# Nanobody design against a PD-(D/E)XK nuclease family protein

The surface covered by this nanobody comprised a strand available for backbone pairing, a hydrophobic patch at the end of a helix, and a polar loop, with charged residues around the edges. It belonged to a PD-(D/E)XK nuclease family protein from Rickettsieae. All structures and effects on binding were predicted by computer, and none was measured.

Target sequence: MTLISQELKTEVTIGTNLNDDAKIGRIDLLAIDAKTITIIDYKSDANPPKNRQLVKESYIDQLNFYRHIVAKLYPDNEIICKILWLEGSSFMTIRHC

Starting nanobody: EVQLLESGGGLVQAGDSLRLSCAASGRTSSVFILGWFRQAPGKEREFVAAILRLAPTTYYADSVKGRFTISRDNAKNTVYLQMNSLKPEDTAIYYCAASRILKEDLRLSPSEVDYWGQGTQVTVSS

In silico complex, binder last:
Amino acid sequence: MTLISQELKTEVTIGTNLNDDAKIGRIDLLAIDAKTITIIDYKSDANPPKNRQLVKESYIDQLNFYRHIVAKLYPDNEIICKILWLEGSSFMTIRHC
Amino acid sequence: EVQLLESGGGLVQAGDSLRLSCAASGRTSSVFILGWFRQAPGKEREFVAAILRLAPTTYYADSVKGRFTISRDNAKNTVYLQMNSLKPEDTAIYYCAASRILKEDLRLSPSEVDYWGQGTQVTVSS
């Protein structure tokens, strides 16, 4: 196995070590590449928003939770967050989650 | 379905060095964190060190920082623990551990470990 290999993981349990605010979550899809890690979260909303400004704050908060932990663990990788809207099968990139 | 096999333990004197090895086999791509715990007589297992399988990121217990180094050789699916400046209080059974979760700072509790090795005895005499 090489450090350049891409790996694709589903249902990844992720958690904090912080004090009384310990939190646990689960990433739907995590793609790990030599340079980039992509966090993908699936959403089944019946009417997906058409732009990023309309995305529910709770969805953004969830992605920020994942990004902060992944970025700390993989400091040399660029972290990209995406939402996959299952209705309509479309991706939305959240570049600054 | 991940198997972990430790080797390299033994009897040494205070100040000596030892290197432990942990060979991993099976579905090793299913785990994110590999590491070491130890258990002294009459005590609970305690975290020693951990490393990410796909990144050089490491974490050490305060009691071993500066003396122990964890490393890996992915081509051999093997994790190492280099133990320098050994002290009698380092005497313990050392267990290789692997986990399928991602934990901030890589610090694991025993309940967060999915796979354990059989352990290898390290005895440090004064």

Residues are numbered sequentially along each chain, not by an antibody scheme.

In the starting model, the binder's third complementarity-determining region (CDR3) ran along the strand, where its L102 and E104 formed backbone hydrogen bonds with the stretch from target T13 to G15. CDR2 covered target L73 and Y74 at the end of the helix, and CDR1 lay against target K9. Each trial made replacements in the best design so far, called the baseline, and was judged against it.

## 1. F32W and E104H

Combining F32W in CDR1 with E104H in CDR3 gave a far poorer predicted binder. Binder F32 had rested against target K9, V12 and L30, while binder E104 had paired with the backbone of target G15 and formed a salt bridge with K72.

The variant could not be placed reliably on the target, so its contacts were unknown. Extra bulk at position 32 or loss of the negative charge at 104 could have been responsible. The starting design remained the baseline.

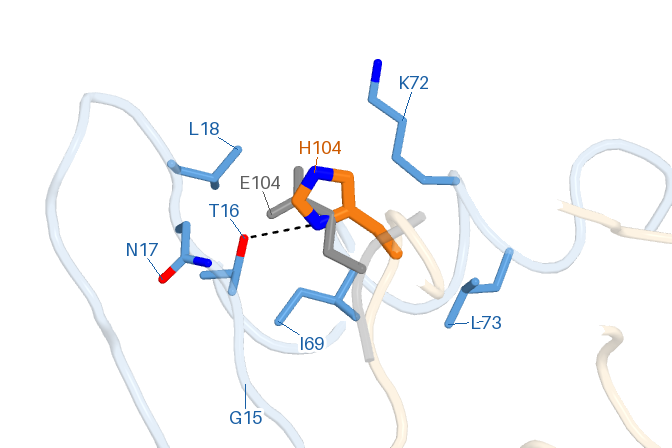
The binder's E104H replacement is shown with the old side chain in gray, the new one in orange, and target residues including G15, T16 and K72 in blue. These views use one predicted model apiece and draw its polar contacts as dashes; only those that persist from model to model count as bonds in the text.

## 2. S29T and S30D

The CDR1 replacements S29T and S30D were together predicted to improve binding. Binder T29 kept the backbone hydrogen bond to target K9, and D30, like the serine before it, only grazed that lysine. Elsewhere, binder K103 stopped packing against target N17.

An acidic side chain near a lysine may have offered electrostatic attraction, but the contacts did not clearly explain the gain. Both replacements entered the baseline.

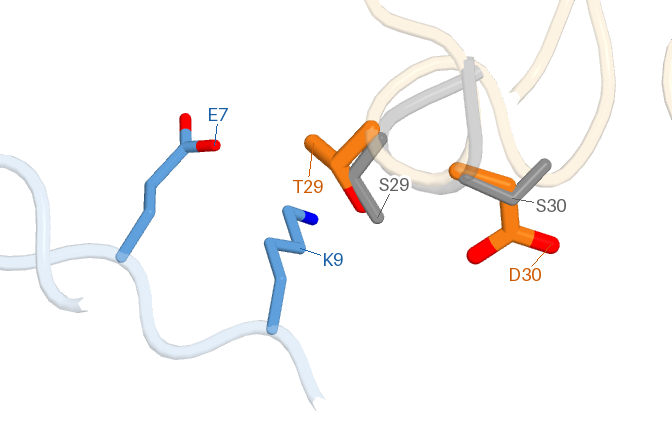
S29T and S30D in the binder are shown beside target E7 and K9.

## 3. L54I and E104V

Predicted binding was far weaker with L54I in CDR2 and E104V in CDR3. Binder position 54 stayed against target I32 but exchanged E7 for Y74. Binder V104 preserved the backbone pairing with target G15 and the packing against T16, I69 and K72, yet lost glutamate's hydrogen bond to H68 and salt bridge to K72. Binder K103 also lost contact with target G15.

Valine cannot supply the polar interactions of a carboxylate, which plausibly mattered here, although L54I may have contributed. Neither replacement was kept.

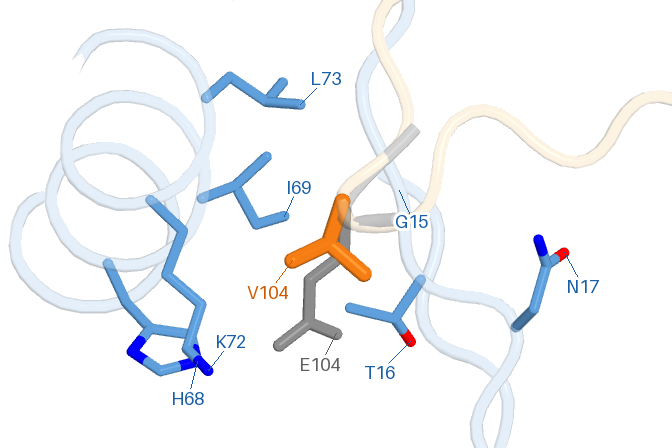
E104V in the binder is shown with target residues including G15, H68, I69 and K72.

## 4. K103W

On its own, K103W in CDR3 produced a better predicted binder. The lysine had touched target G15 and hydrogen-bonded to N17, whereas the tryptophan spread across target G15, T16, N17 and I24. Its neighbors adjusted too: binder I101 reached target I14, binder L102 traded target V12 for Y74, and binder D105 gained a backbone hydrogen bond to target N17.

Glycine leaves the backbone exposed, so the surface around target G15 probably suited a broad, flat ring. W103 was carried forward.

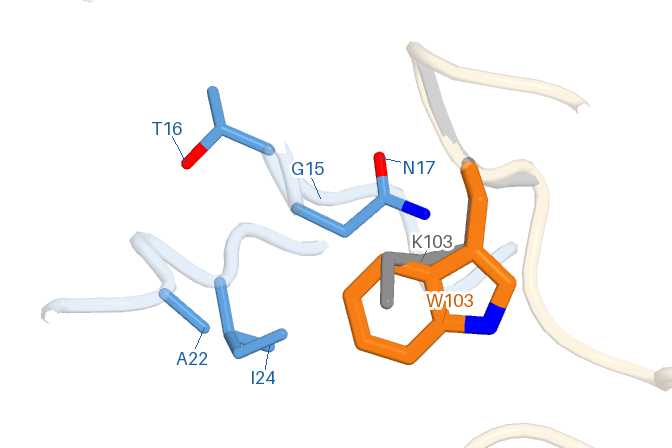
K103W in the binder is shown with target G15, T16, N17, A22 and I24.

## 5. L102M

The CDR3 replacement L102M was predicted to be neutral. Methionine retained leucine's backbone bonds to target T13 and G15 and its contacts with I14, L73 and Y74, while also reaching target V12 and L30.

A longer contact list need not mean stronger predicted binding. The cost of ordering a more flexible side chain may have offset the added packing. The baseline kept L102.

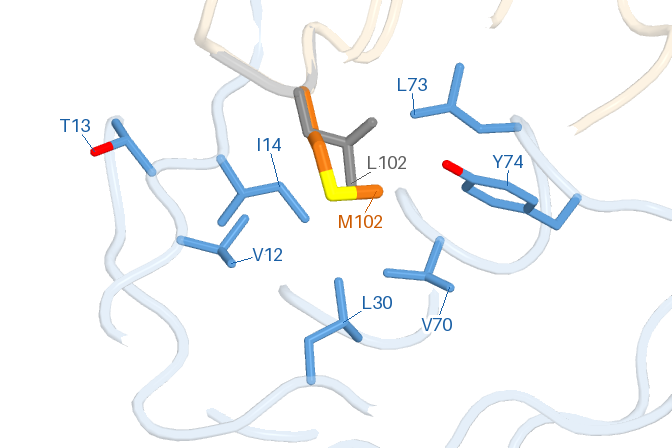
L102M in the binder is shown among target residues including V12, I14, L30, L73 and Y74.

## 6. L52G

In CDR2, L52G was predicted to impair binding. Binder L52 had leaned on target L73 and Y74, but glycine made no lasting contact with the target. Binder L102 also lost its contact with target Y74.

Removing the side chain probably left part of the hydrophobic patch uncovered, and glycine may also have loosened the loop. The replacement was dropped.

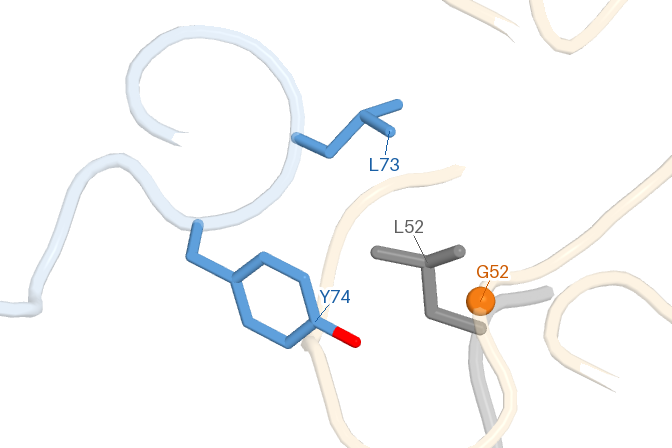
L52G in the binder is shown next to target L73 and Y74.

## 7. L102M and W103Q

Pairing L102M with W103Q made a poorer predicted binder. Binder M102 made the same contacts as in trial 5. Binder Q103 still touched target G15 and T16 but no longer covered N17 or I24. Although binder E104 gained a hydrogen bond to target T16, binder I101 lost target I14, and binder D105 and E112 lost interactions with target N17.

Because L102M alone had been neutral, W103Q was the likely cause, consistent with the large ring supporting this stretch of CDR3. The baseline was unchanged.

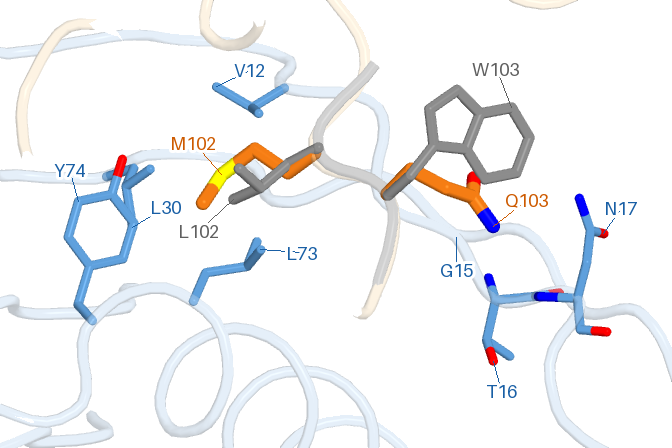
L102M and W103Q in the binder are shown with target residues including V12, G15, N17 and L73.

## 8. L52A and L102Y

Together, L52A and L102Y were predicted to be strongly deleterious. Binder A52 lost leucine's hold on target L73 and Y74. Binder Y102 kept its backbone bonds and its contact with target L73, but met I69 in place of I14 and Y74. The changes spread further: binder R53 lost its salt bridge to target E7, binder L54 shifted from target E7 to Y74, and binder F32 moved from target L30 to L73.

Shrinking one side chain and enlarging another over the same patch may have changed how the nanobody sat. Both replacements were discarded.

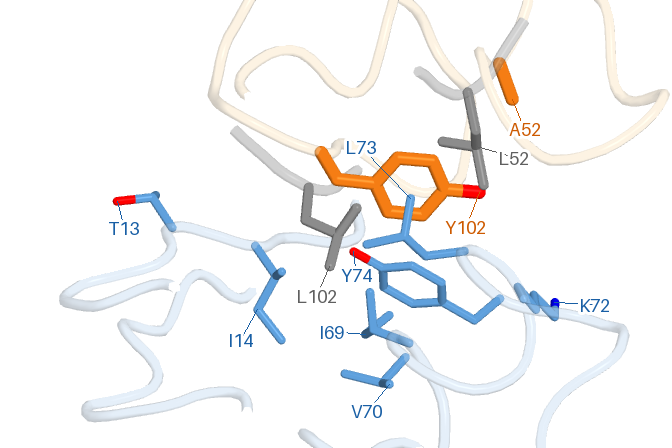
L52A and L102Y in the binder are shown with target residues including I14, I69, L73 and Y74.

## 9. L102V

With L102V, predicted binding stayed about the same. Valine maintained the backbone bonds to target T13 and G15 and the packing against I14, but fell short of L73 and Y74.

Read alongside trial 5, this suggested that backbone pairing and a modest hydrophobic side chain mattered more at binder position 102 than its exact reach. Leucine stayed in the baseline.

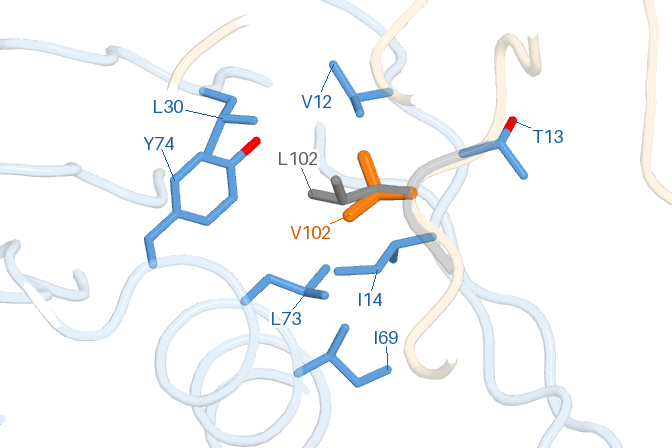
L102V in the binder is shown with target residues including T13, I14, L73 and Y74.

## 10. L54Y and W103Q

The variant carrying L54Y and W103Q was a far poorer predicted binder. Binder Y54 kept leucine's contacts with target E7 and I32, added K9 and Y74, and hydrogen-bonded to K9. Its neighbor R53 escaped the like charge of target K9 but lost its salt bridge to E7. Binder Q103 only brushed the surface, giving up tryptophan's broad packing, and binder I101 lost target I14.

Trial 7 had already cast suspicion on W103Q, and the bulky tyrosine may have added to the cost by disturbing CDR2. Neither was retained.

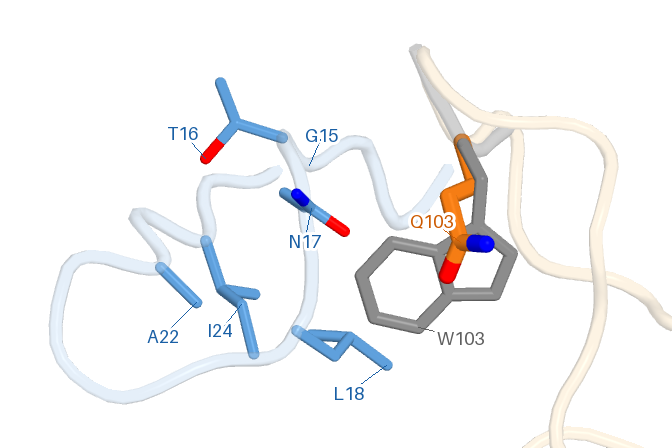
W103Q in the binder is shown with target residues including G15, T16, N17 and I24.

## 11. L52Y and D105Q

Introducing L52Y with D105Q was predicted to impair binding severely. Binder Q105 reproduced aspartate's backbone hydrogen bond to target N17 and its packing against L18. Binder Y52, however, held target L73 without Y74. Binder T57 lost its hydrogen bond to the backbone of target L73, and binder L106 lost contact with the same residue.

The losses clustered around the end of the helix, suggesting crowding by the tyrosine, though this trial did not isolate it. The baseline stood.

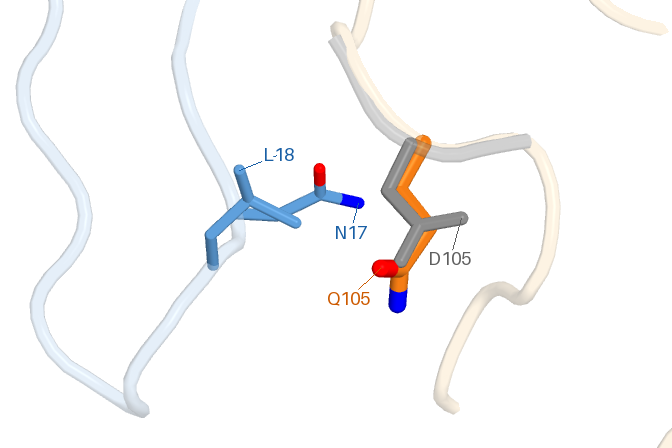
D105Q in the binder is shown beside target N17 and L18.

## 12. T29S and D105N

T29S, which restored the original serine, and D105N were jointly predicted to be neutral. Binder S29 kept the backbone hydrogen bond to target K9. Binder N105 kept the backbone bond to target N17 and the contact with L18, adding some packing against N17.

Both positions bonded through the backbone, which may explain their tolerance of conservative replacements. T29 and D105 remained in the baseline.

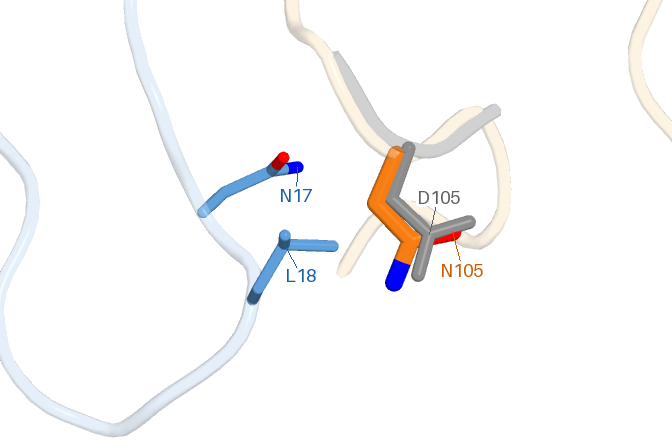
D105N in the binder is shown beside target N17 and L18.

## 13. L52W

The single replacement L52W made predicted binding far weaker. Tryptophan touched target L73 and Y74 just as leucine had, but binder L102 lost target Y74 and binder L106 lost target L73.

The large ring probably kept its own contacts at the expense of CDR3, which shared the patch. Taken with L52G, this pointed to a preferred size range at binder position 52. Tryptophan was not adopted.

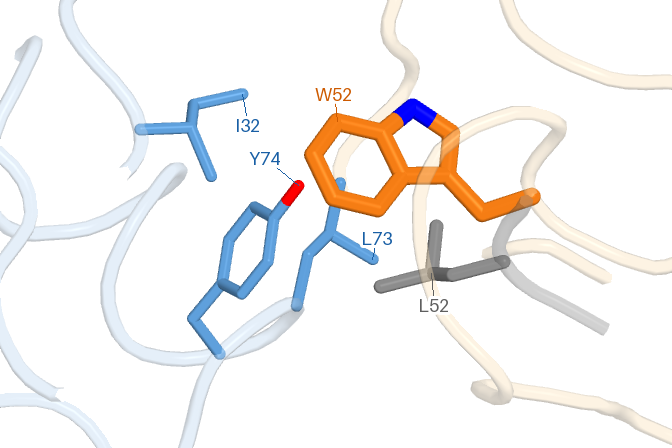
L52W in the binder is shown with target I32, L73 and Y74.

## 14. L52V and S109R

L52V in CDR2 and S109R in CDR3 were predicted to be beneficial as a pair. Binder V52 preserved the packing against target L73 and Y74. Binder S109 had made no persistent contact, whereas R109 reached the polar loop, forming a hydrogen bond to the backbone of target N19 and a salt bridge with D20.

Elsewhere, target K9 gained a hydrogen bond from binder T29 and a salt bridge with binder D30, and was no longer close to binder R53. Binder L102 regained target V12. Arginine's length and charge offered a plausible explanation, but valine may also have improved the fit. Both replacements joined the baseline.

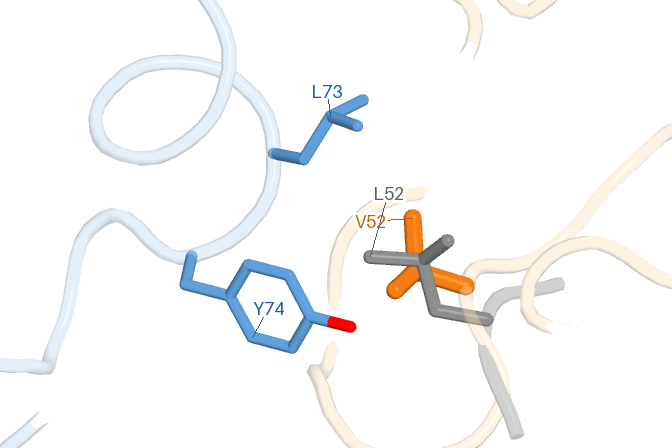
L52V in the binder is shown next to target L73 and Y74.

## 15. L102Y and E104Y

A far poorer predicted binder resulted from L102Y with E104Y. Binder Y102 kept leucine's contacts and added a hydrogen bond to target Y74. Binder Y104 still paired with target G15 and lay against the helix, with a backbone hydrogen bond to K72, but the salt bridge to K72 and the hydrogen bond to H68 disappeared. CDR1 also lost interactions with target E7, K9 and L30.

As in trials 1 and 3, loss of the glutamate accompanied a large predicted penalty, though crowding by either ring could also have contributed. Neither replacement was kept.

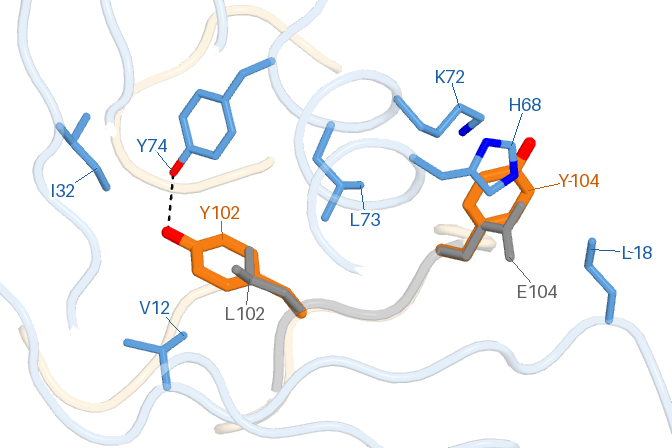
L102Y and E104Y in the binder are shown with target residues including H68, K72, L73 and Y74.

## 16. L102F and D105S

The combination of L102F and D105S was predicted to be strongly deleterious. Binder F102 retained leucine's interactions and additionally reached target L30, I69 and V70, while binder F32 lost target L30. Binder S105 kept the backbone hydrogen bond to target N17 but no longer packed against N17 or L18.

The ring may have competed with CDR1 for space, and serine may have been too small to cover the loop. These effects could not be separated, and the baseline was retained.

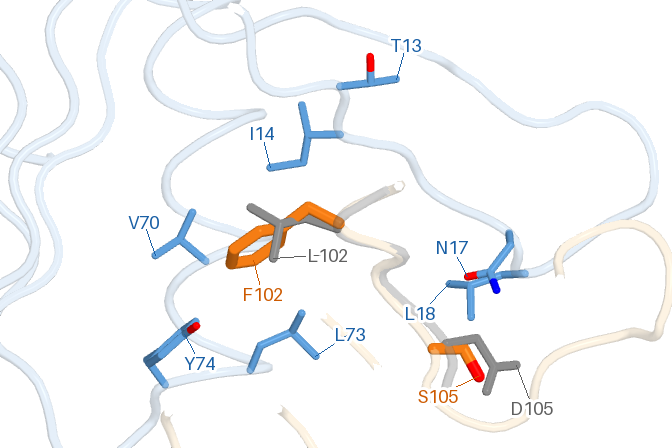
L102F and D105S in the binder are shown with target residues including I14, N17, L18, V70 and L73.

## The resulting design

The best design overall came from trial 14. It carried S29T, S30D, L52V, K103W and S109R, and was a far better predicted binder than the starting nanobody, with a confidently modelled interface.

Final nanobody: EVQLLESGGGLVQAGDSLRLSCAASGRTTDVFILGWFRQAPGKEREFVAAIVRLAPTTYYADSVKGRFTISRDNAKNTVYLQMNSLKPEDTAIYYCAASRILWEDLRLRPSEVDYWGQGTQVTVSS

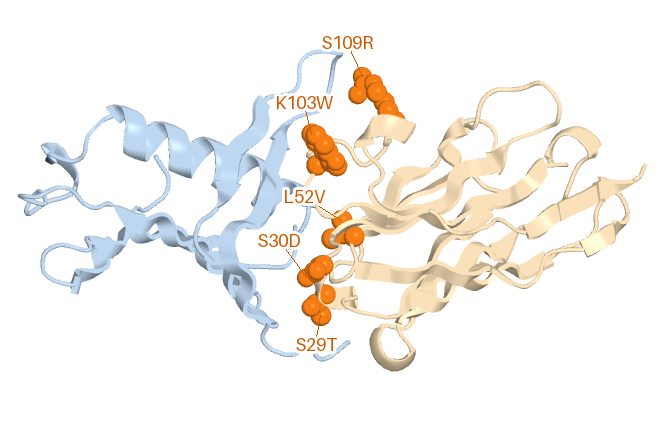
The whole final complex is shown with the target in pale blue, the binder in pale orange, and side chains that differ from the start as orange spheres.

## What this target wants from a binder

The predictions favored a CDR3 whose backbone paired with target T13 and G15. Along it, binder position 102 accepted leucine, methionine or valine, and position 103 did best with tryptophan lying across target G15 to N17 and I24. Glutamate at binder position 104 engaged target H68 and K72. Every variant lacking it had far weaker predicted binding, although each carried a second replacement.

Over target L73 and Y74, the models favored a medium aliphatic side chain, leucine or valine, at binder position 52. Around the edges, the best design matched charges: binder D30 with target K9, binder R53 with target E7, and binder R109 with target D20. None of those pairs was tested alone.

The predictions argued most directly against glycine or tryptophan at binder position 52 and glutamine at 103. Aromatic rings at 102 and departures from leucine at 54 also fared poorly, though only in paired replacements. Overall, the predictions favored side chains that filled the available space while leaving their neighbors' contacts largely intact.